The target was the response regulator protein VraR from Roseovarius, represented by a sequence that may cover only one domain. Its binding site centred on a β-strand with backbone groups available for pairing, flanked by helices bearing hydrophobic patches and charged side chains.

Target sequence: MNNQEEPTLSILVVDDHKLVSEAVANFLSSSSDFNVAVCNSFQGAESFIKENGPMDVVLLDLVMPDMKGMDSIASLIKLNEPGAVVLFSGTANPHDLNAALELGCMGLIPKSLPLKSLESAIRLVSSGEVFVRASQNEPSAKGSTESFTERDLLVLSKIAEGKTNKEIAWMIQVSEVSVKSYVRKICMILGATNRASAAVRAKQLGII

The starting design, a 78-residue minibinder: SPELIELDGVPVEVLDEKKKVDYVFDLEGNEVMFEFEKGTDEADLWVSAKNDTLEVKRQILRIFNLAKEHFLENYGNQ

Predicted structure:
Amino acid sequence: MNNQEEPTLSILVVDDHKLVSEAVANFLSSSSDFNVAVCNSFQGAESFIKENGPMDVVLLDLVMPDMKGMDSIASLIKLNEPGAVVLFSGTANPHDLNAALELGCMGLIPKSLPLKSLESAIRLVSSGEVFVRASQNEPSAKGSTESFTERDLLVLSKIAEGKTNKEIAWMIQVSEVSVKSYVRKICMILGATNRASAAVRAKQLGII
Amino acid sequence: SPELIELDGVPVEVLDEKKKVDYVFDLEGNEVMFEFEKGTDEADLWVSAKNDTLEVKRQILRIFNLAKEHFLENYGNQ
């Protein structure tokens, strides 16, 4: 038994743009941990969930012709309980952030997010964590090294040295909550599922 | 050392970087970080939401707006 024996996650991609939904579904299906289905309409997604039961994660496009705004999102969240609903948007602004969190969404993910980072976001959401990225730029798509700050790199180097979150917090004089937050950010940017794989990925990329 | 402030009655750690400012707090077991990029209107949110209620989510949103206000006042001209 190792930490890679995770249950298969059921993912529903809901987007009326077939090219987008197929690209996302094909990428996610390359992981043996995911069982991916696609719906190209909101009504189709409702029917699918009613027939098959709640999905672990639903990636829901914010804009589709058969949606009635936030009421549709709220109804899908309720229908998919206890599974997560994550908004998958071409734009992400503070108004959308506020609305999504009030409705009970587990995340707001820009469509510009690299697919590797999307996989990591899905895993975080499936474990009960909330992920929101409210950015209209695509900074992480251009390179993981350029998106890391000096503090990110410092935390990453200490992870690679095998330091605990408590030790790192003491060494860099921040709270343990801050260290945990940086570790989550680092894992998401690197497409890593845990701190050990983040250190390996960072060494492979020459970041550390 | 990091700056400690209070937003909506919650202690918040402010971590200033060259390009970004992070606002980090724990709210009822939910570990939250807001990250604002200097010179842009971009903001990122990372939340570990283990036991969130609608009330907790609403407070996180209030703190976000207060953090944005603090960010613009203290780093918006940099």
């Amino acid at each position: 038994m190792n930490n890679q024996e995770e249950p298969t996650l059921s993912i529903l991609v809901v987007d009326d743009h077939k090219l987008v939904s197929e690209a996302v579904a094909n990428f996610l299906s390359s992981s043996s941990d995911f069982n991916v289905a696609v719906c190209n309409s909101f009504q189709g997604a409702e029917s699918f969930i009613k027939e098959n039961g709640p999905m672990d994660v639903v990636l829901l496009d914010l804009v589709m012709p058969d949606m009635k705004g936030m009421d549709s999102i709220a109804s899908l969240i309720k229908l998919n309980e206890p599974g997560a609903v994550v908004l998958f948007s071409g734009t992400a602004n503070p108004h959308d952030l506020n609305a999504a969190l009030e409705l009970g969404c587990m995340g707001l993910i820009p469509k510009s997010l690299p697919l590797k980072s999307l996989e990591s976001a899905i895993r975080l959401v499936s474990s009960g964590e909330v992920f929101v990225r409210a950015s209209q730029n695509e900074p992480s798509a251009k390179g993981s090294t350029e998106s890391f700050t000096e503090r990110d790199l410092l935390v990453l180097s200490k992870i690679a040295e095998g330091k605990t979150n408590k030790e790192i917090a003491w060494m860099i004089q921040v709270s343990e909550v801050s260290v945990k937050s940086y570790v989550r950010k680092i894992c998401m940017i690197l497409g890593a599922t845990n701190r050990a794989s983040a250190a390996v990925r960072a060494k492979q990329l020459g970041i550390i | 050392s990091p700056e400690l402030i209070e937003l909506d009655g919650v202690p918040v750690e402010v971590l200033d970087e060259k390009k970004k400012v992070d606002y980090v707090f724990d709210l009822e077991g939910n570990e939250v970080m807001f990250e604002f990029e200097k010179g842009t209107d971009e903001a990122d949110l990372w939340v570990s939401a283990k036991n969130d209620t609608l009330e907790v989510k609403r407070q996180i949103l209030r703190i976000f707006n207060l953090a944005k206000e603090h960010f613009l006042e203290n780093y918006g001209n940099q």

All structures and binding effects described here were computed with a model, not measured.

Residues numbered up to 78 belong to the binder, and all higher numbers to the target. In the starting complex, binder residues A43, L45 and V47 paired through their backbones with target residues A134, V132 and V130. On one side, the binder's helix lay against L97, L101 and E102. On the other, its sheet covered the target surface from V174 to M188.

The first round combined L15Y and E31Q, and the result was expected to be a weaker binder. L15 had rested against target residues V174 and Y182, while E31 had formed salt bridges with K180 and R184. The variant could not be placed reliably on the target. Either the lost charge or the larger, more polar tyrosine could have been responsible, and the start remained the working design.

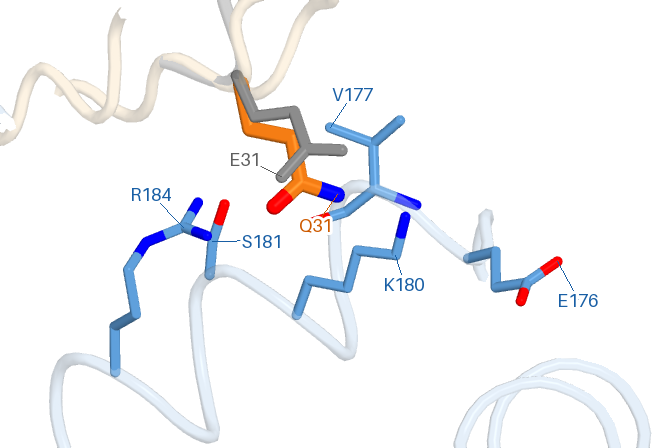
E31Q, with the variant laid onto the earlier design's pose, showing the old side chain in gray, the new one in orange and target residues including V177, K180 and R184 in blue. Only one of the repeated predictions is pictured each time, with dashes for its possible hydrogen bonds; the text follows the consensus of the predictions, so the two can differ.

In round two, L45I was expected to make little difference. Isoleucine preserved the backbone hydrogen bond to V132 and the contact with L97, but no longer packed against V132. The strand pairing apparently tolerated either isomer, and leucine stayed.

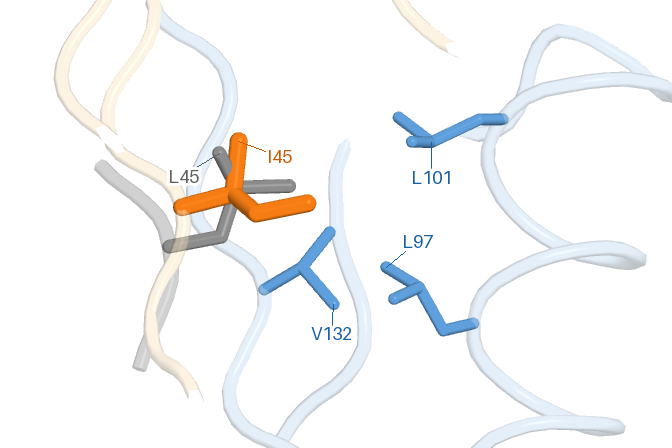
L45I beside target residues L97, L101 and V132.

Round three paired K20R with E35H, a combination expected to hurt binding. K20 had sat near the like charge of target K185, with which E35 had formed a salt bridge. No dependable binding geometry emerged, and the pair was dropped. A largely neutral histidine would give up that bridge, plausibly leaving the nearby positive charges uncompensated.

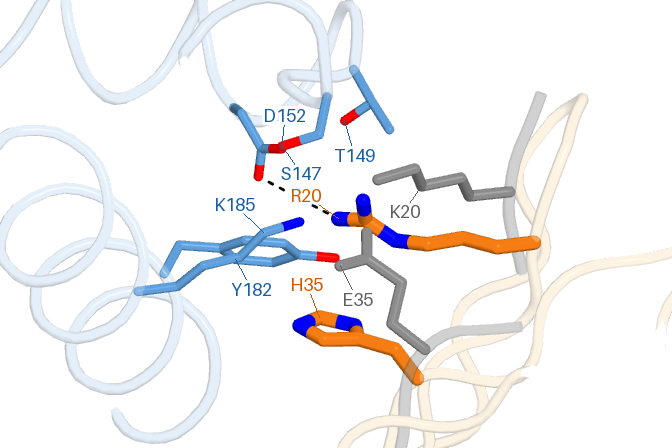
K20R and E35H with target residues S147, T149, D152, Y182 and K185.

K20R alone, in round four, left predicted binding about the same and was not kept. Arginine added a hydrogen bond to the backbone of S147 but remained close to K185. This pointed to E35H, alone or in combination, as the liability in the previous round.

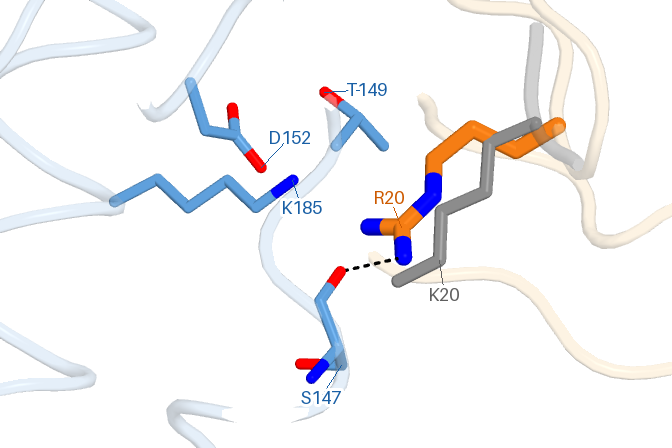
K20R near target residues S147, T149, D152 and K185.

Round five introduced V47I and K57R, giving what was expected to be a stronger binder. I47 retained valine's backbone pairing and side-chain contact with V130. Where K57 had simply leaned on G104, R57 also lay against L101 and hydrogen-bonded to the backbones of A100, L101 and C105. Arginine's guanidinium group can engage several carbonyls at once, an attractive explanation, although neither substitution was tested alone. Both entered the working design.

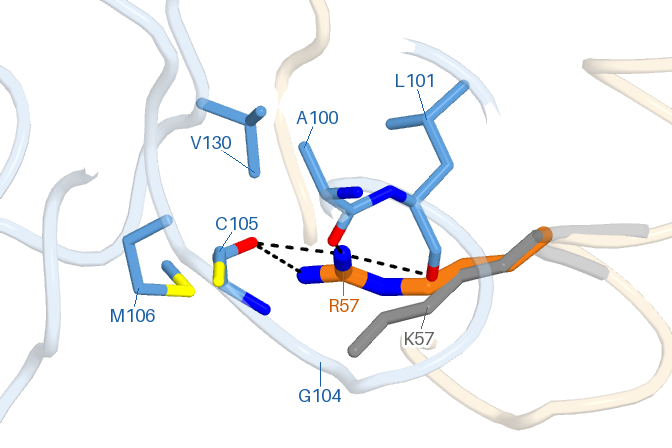
K57R among target residues A100, L101, G104 and C105.

L15W, in round six, was expected to hurt severely and was rejected. Leucine had fitted against V174 and Y182, whereas the tryptophan variant had no trustworthy placement. The bicyclic indole may have been too bulky for this patch.

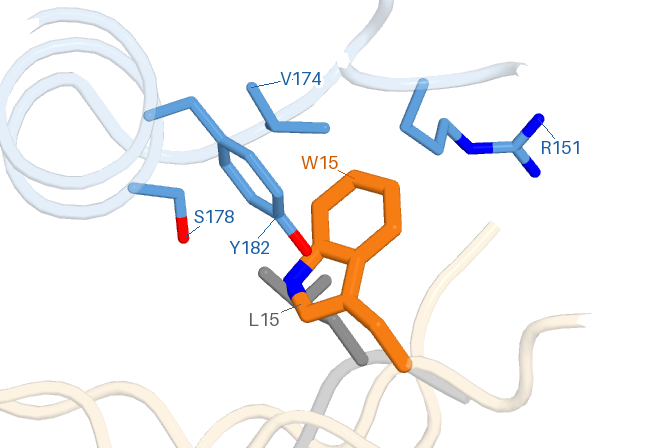
L15W with target residues R151, V174, S178 and Y182.

Round seven returned to L45I, and this time it was expected to help. In the working design, the L45 side chain packed only against V132; isoleucine reached L97 as well and kept the backbone pairing. Elsewhere, L15 gained contact with R151, and R58 with E102. A β-branched residue suits a strand, but the contrast with round two suggested that the benefit depended on the surrounding sequence. I45 was carried forward.

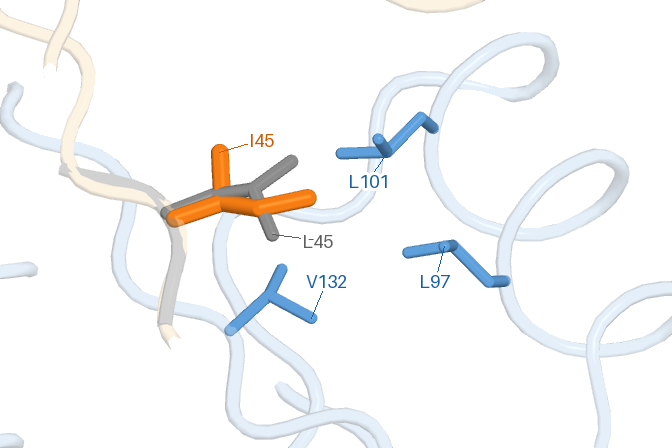
L45I and target residues L97, L101 and V132.

With K20F and V24R together, the round-eight variant was expected to be a much weaker binder. F20 exchanged lysine's hydrogen bond to the S147 backbone for contact with T149. R24 kept valine's contacts with V177 and S178 and added a hydrogen bond to S178, yet E13 lost its packing and backbone hydrogen bond at S175, and L15 lost R151. The long arginine may have disturbed its neighbours, but the two substitutions' effects could not be separated. Neither was retained.

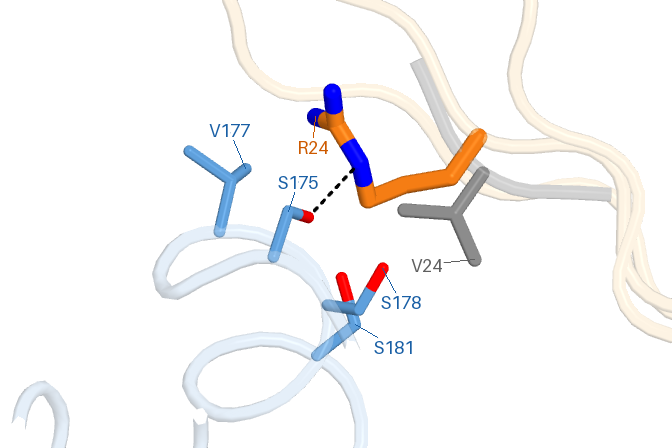
V24R facing target residues S175, V177, S178 and S181.

Round nine tried L15V, which was expected to hurt greatly. Leucine had nestled against R151, V174 and Y182, all of which valine merely grazed. Hydrophobic character without sufficient reach seemed inadequate here, and leucine remained.

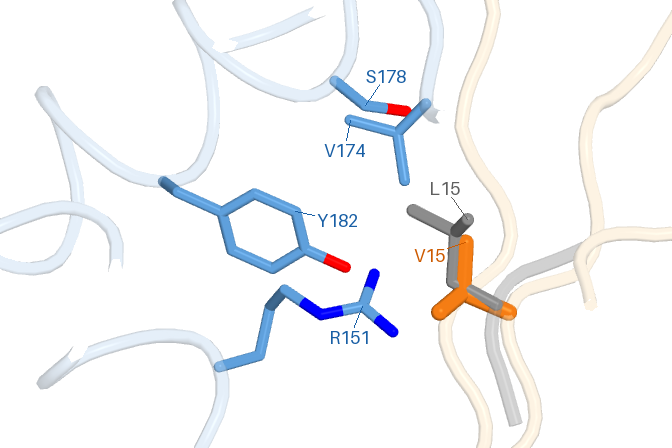
L15V beside target residues R151, V174, S178 and Y182.

In round ten, A49P yielded a design expected to be a much stronger binder. Alanine had only brushed G128, and proline made similarly faint contact with G128, E129 and V130, so direct contacts did not explain the gain. Proline restricts backbone rotation and may have held the end of the pairing strand in a suitable shape. It joined the working design.

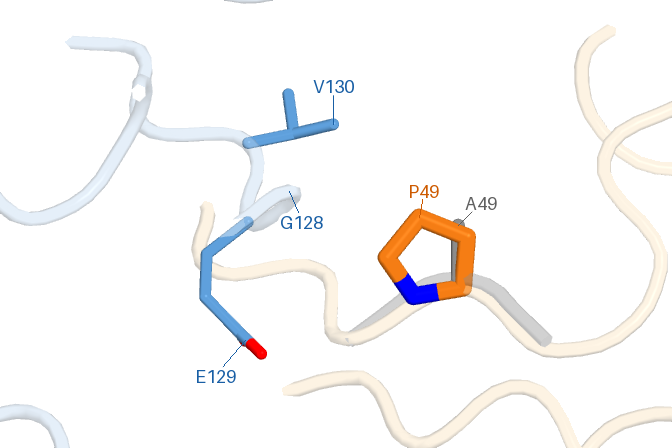
A49P next to target residues G128, E129 and V130.

L15F, in round eleven, was expected neither to help nor to hurt, and was not adopted. Leucine at this stage contacted R151 and Y182, while phenylalanine also covered V174 and S178. Together with the valine and tryptophan results, this suggested a window of acceptable size. Tyrosine's place in that window was uncertain, since it had been tried only alongside E31Q.

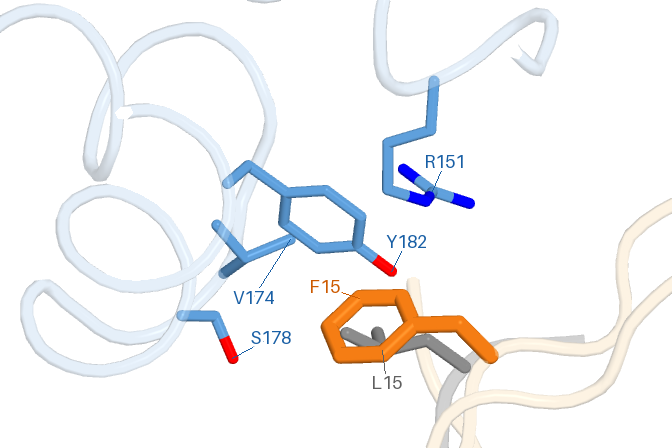
L15F among target residues R151, V174, S178 and Y182.

Round twelve made the substitution E31W, and a far weaker binder was expected. Tryptophan lay across V177, K180 and R184 but could not reproduce glutamate's salt bridges with the latter two. Nonpolar contact appeared to be a poor replacement for charge complementarity, a reading consistent with the first round, in which this charge was also removed. E31 stayed.

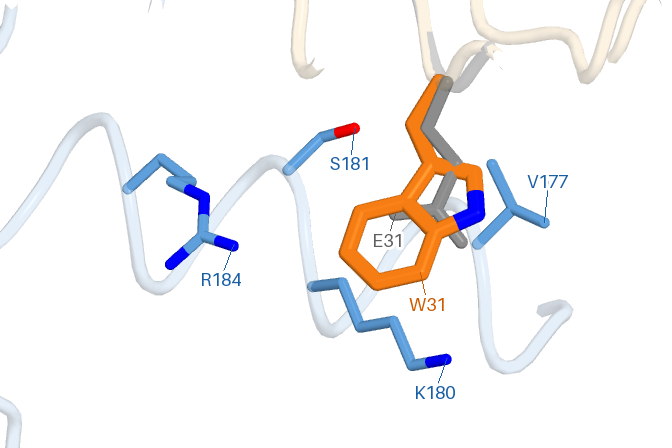
E31W against target residues V177, K180, S181 and R184.

For W46F in round thirteen, expected binding was essentially unchanged. Phenylalanine met the same partners as tryptophan: L124, F131, K185 and M188. A single aromatic ring seemed sufficient for this largely hydrophobic surface, though the working design kept W46.

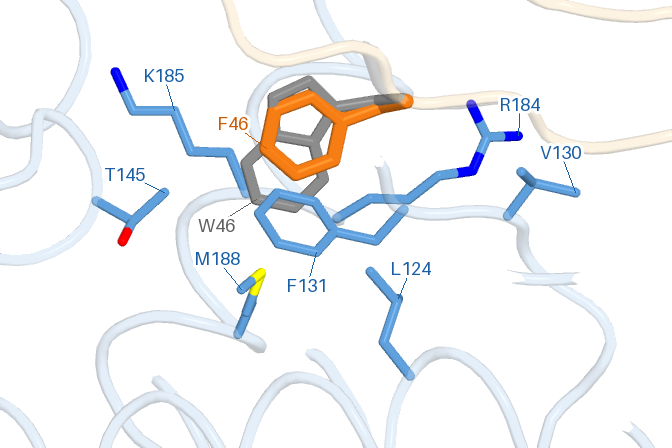
W46F with surrounding target residues, including L124, F131, K185 and M188.

Round fourteen combined F25S and D26E, which together were expected to hurt. Both original residues had scarcely reached V177; serine did likewise, while the longer glutamate settled against it. These contacts offered no clear reason for the decline. Removing phenylalanine might have destabilized the binder's own sheet, but that was not tested separately, and both substitutions were discarded.

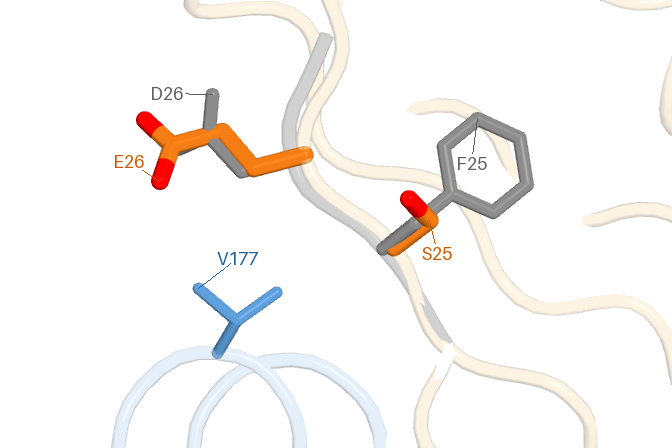
F25S and D26E near target residue V177.

E42I and A43V, in round fifteen, were expected to have little net effect. I42 still touched R133 but gave up glutamate's salt bridge to it and hydrogen bond to S144. V43 maintained the backbone pairing with A134 and added packing against A134 and Q136. Polar losses and packing gains may have cancelled, and the working design stood.

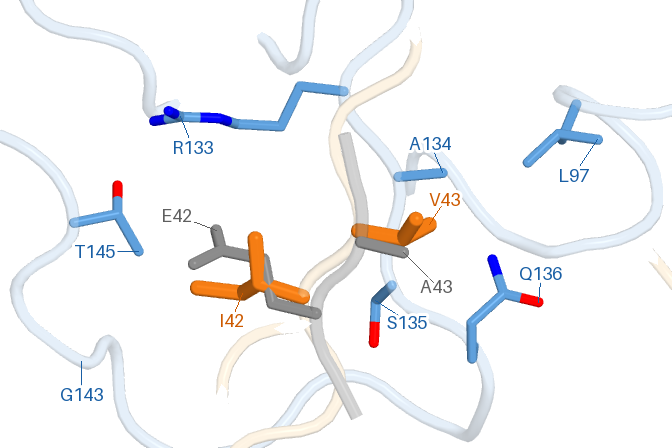
E42I and A43V alongside target residues including R133, A134, S135 and Q136.

Round sixteen tested P49H, which was expected to weaken binding sharply. Histidine packed against V130 more closely than proline had, but I45 lost contact with L97, and W46 with L124. Proline stayed, and its advantage over both alanine and histidine suggested that backbone shape mattered more here than direct contact.

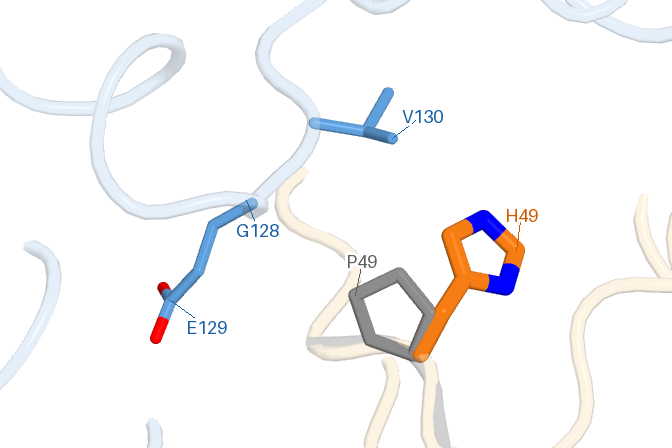
P49H beside target residues G128, E129 and V130.

In round seventeen, the E17S variant was expected to bind about as well as the working design. Glutamate's salt bridge with R151 disappeared, and serine only skimmed T149, E150 and R151. New hydrogen bonds from the binder's backbone, linking D16 to R151 and K18 to E150, may have compensated. The substitution was not taken up.

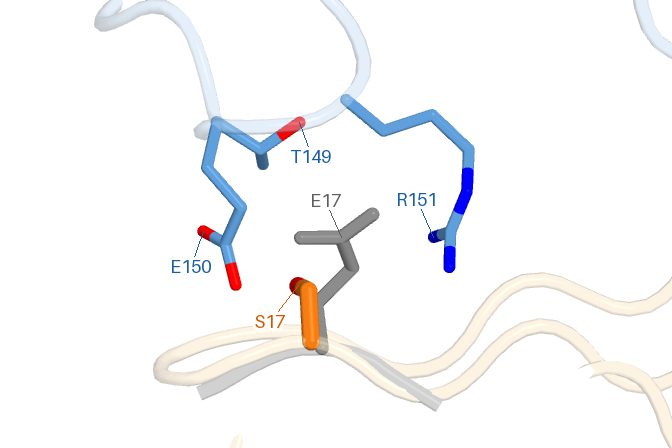
E17S near target residues T149, E150 and R151.

Round eighteen examined S48H, whose expected effect was neutral. Serine had hydrogen-bonded to both E129 and R184; histidine packed against both but kept only the bond to E129. The exchange seemed roughly even, and serine was retained.

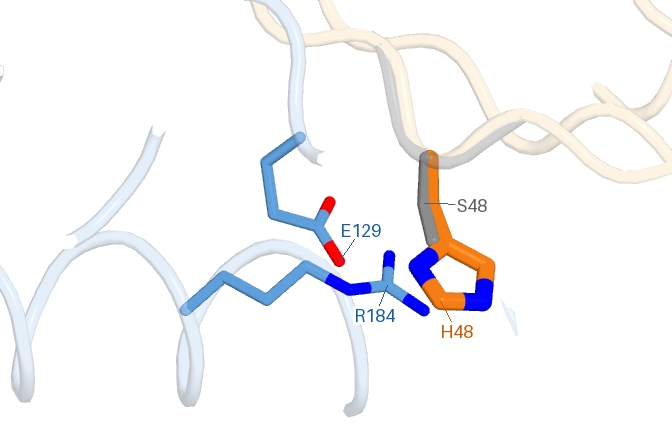
S48H with target residues E129 and R184.

The best design overall was the one reached in round ten, carrying L45I, V47I, A49P and K57R. It was expected to be a much stronger binder than the start, and its interface was modelled with confidence.

Final sequence: SPELIELDGVPVEVLDEKKKVDYVFDLEGNEVMFEFEKGTDEADIWISPKNDTLEVRRQILRIFNLAKEHFLENYGNQ

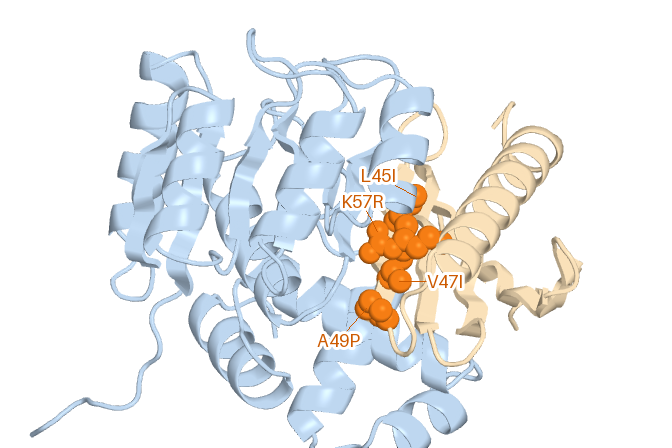
The final complex, with the target in pale blue, the binder in pale orange and the side chains changed by L45I, V47I, A49P and K57R as orange spheres.

For this target, the predictions favored a binder strand paired with V130, V132 and A134, with isoleucine at position 45, an aromatic ring at 46 and proline at 49. Isoleucine at 47 was favored jointly with arginine at 57, which reached the target's backbone around L101 and C105, and I45 showed its advantage only once that pair was present. Across the sheet, the preferred designs had leucine or phenylalanine at 15 against Y182, glutamate at 31 opposite K180 and R184, and, on less direct evidence, glutamate at 35 opposite K185. Positions 17, 20, 42, 43 and 48 tolerated some variation.

The predictions disfavored a short or very bulky side chain at 15, loss of the acidic partners for K180, R184 and K185, and replacement of P49. They also weighed against K20F with V24R, and F25S with D26E. A new local contact was no assurance of better predicted binding, especially when established contacts nearby were lost.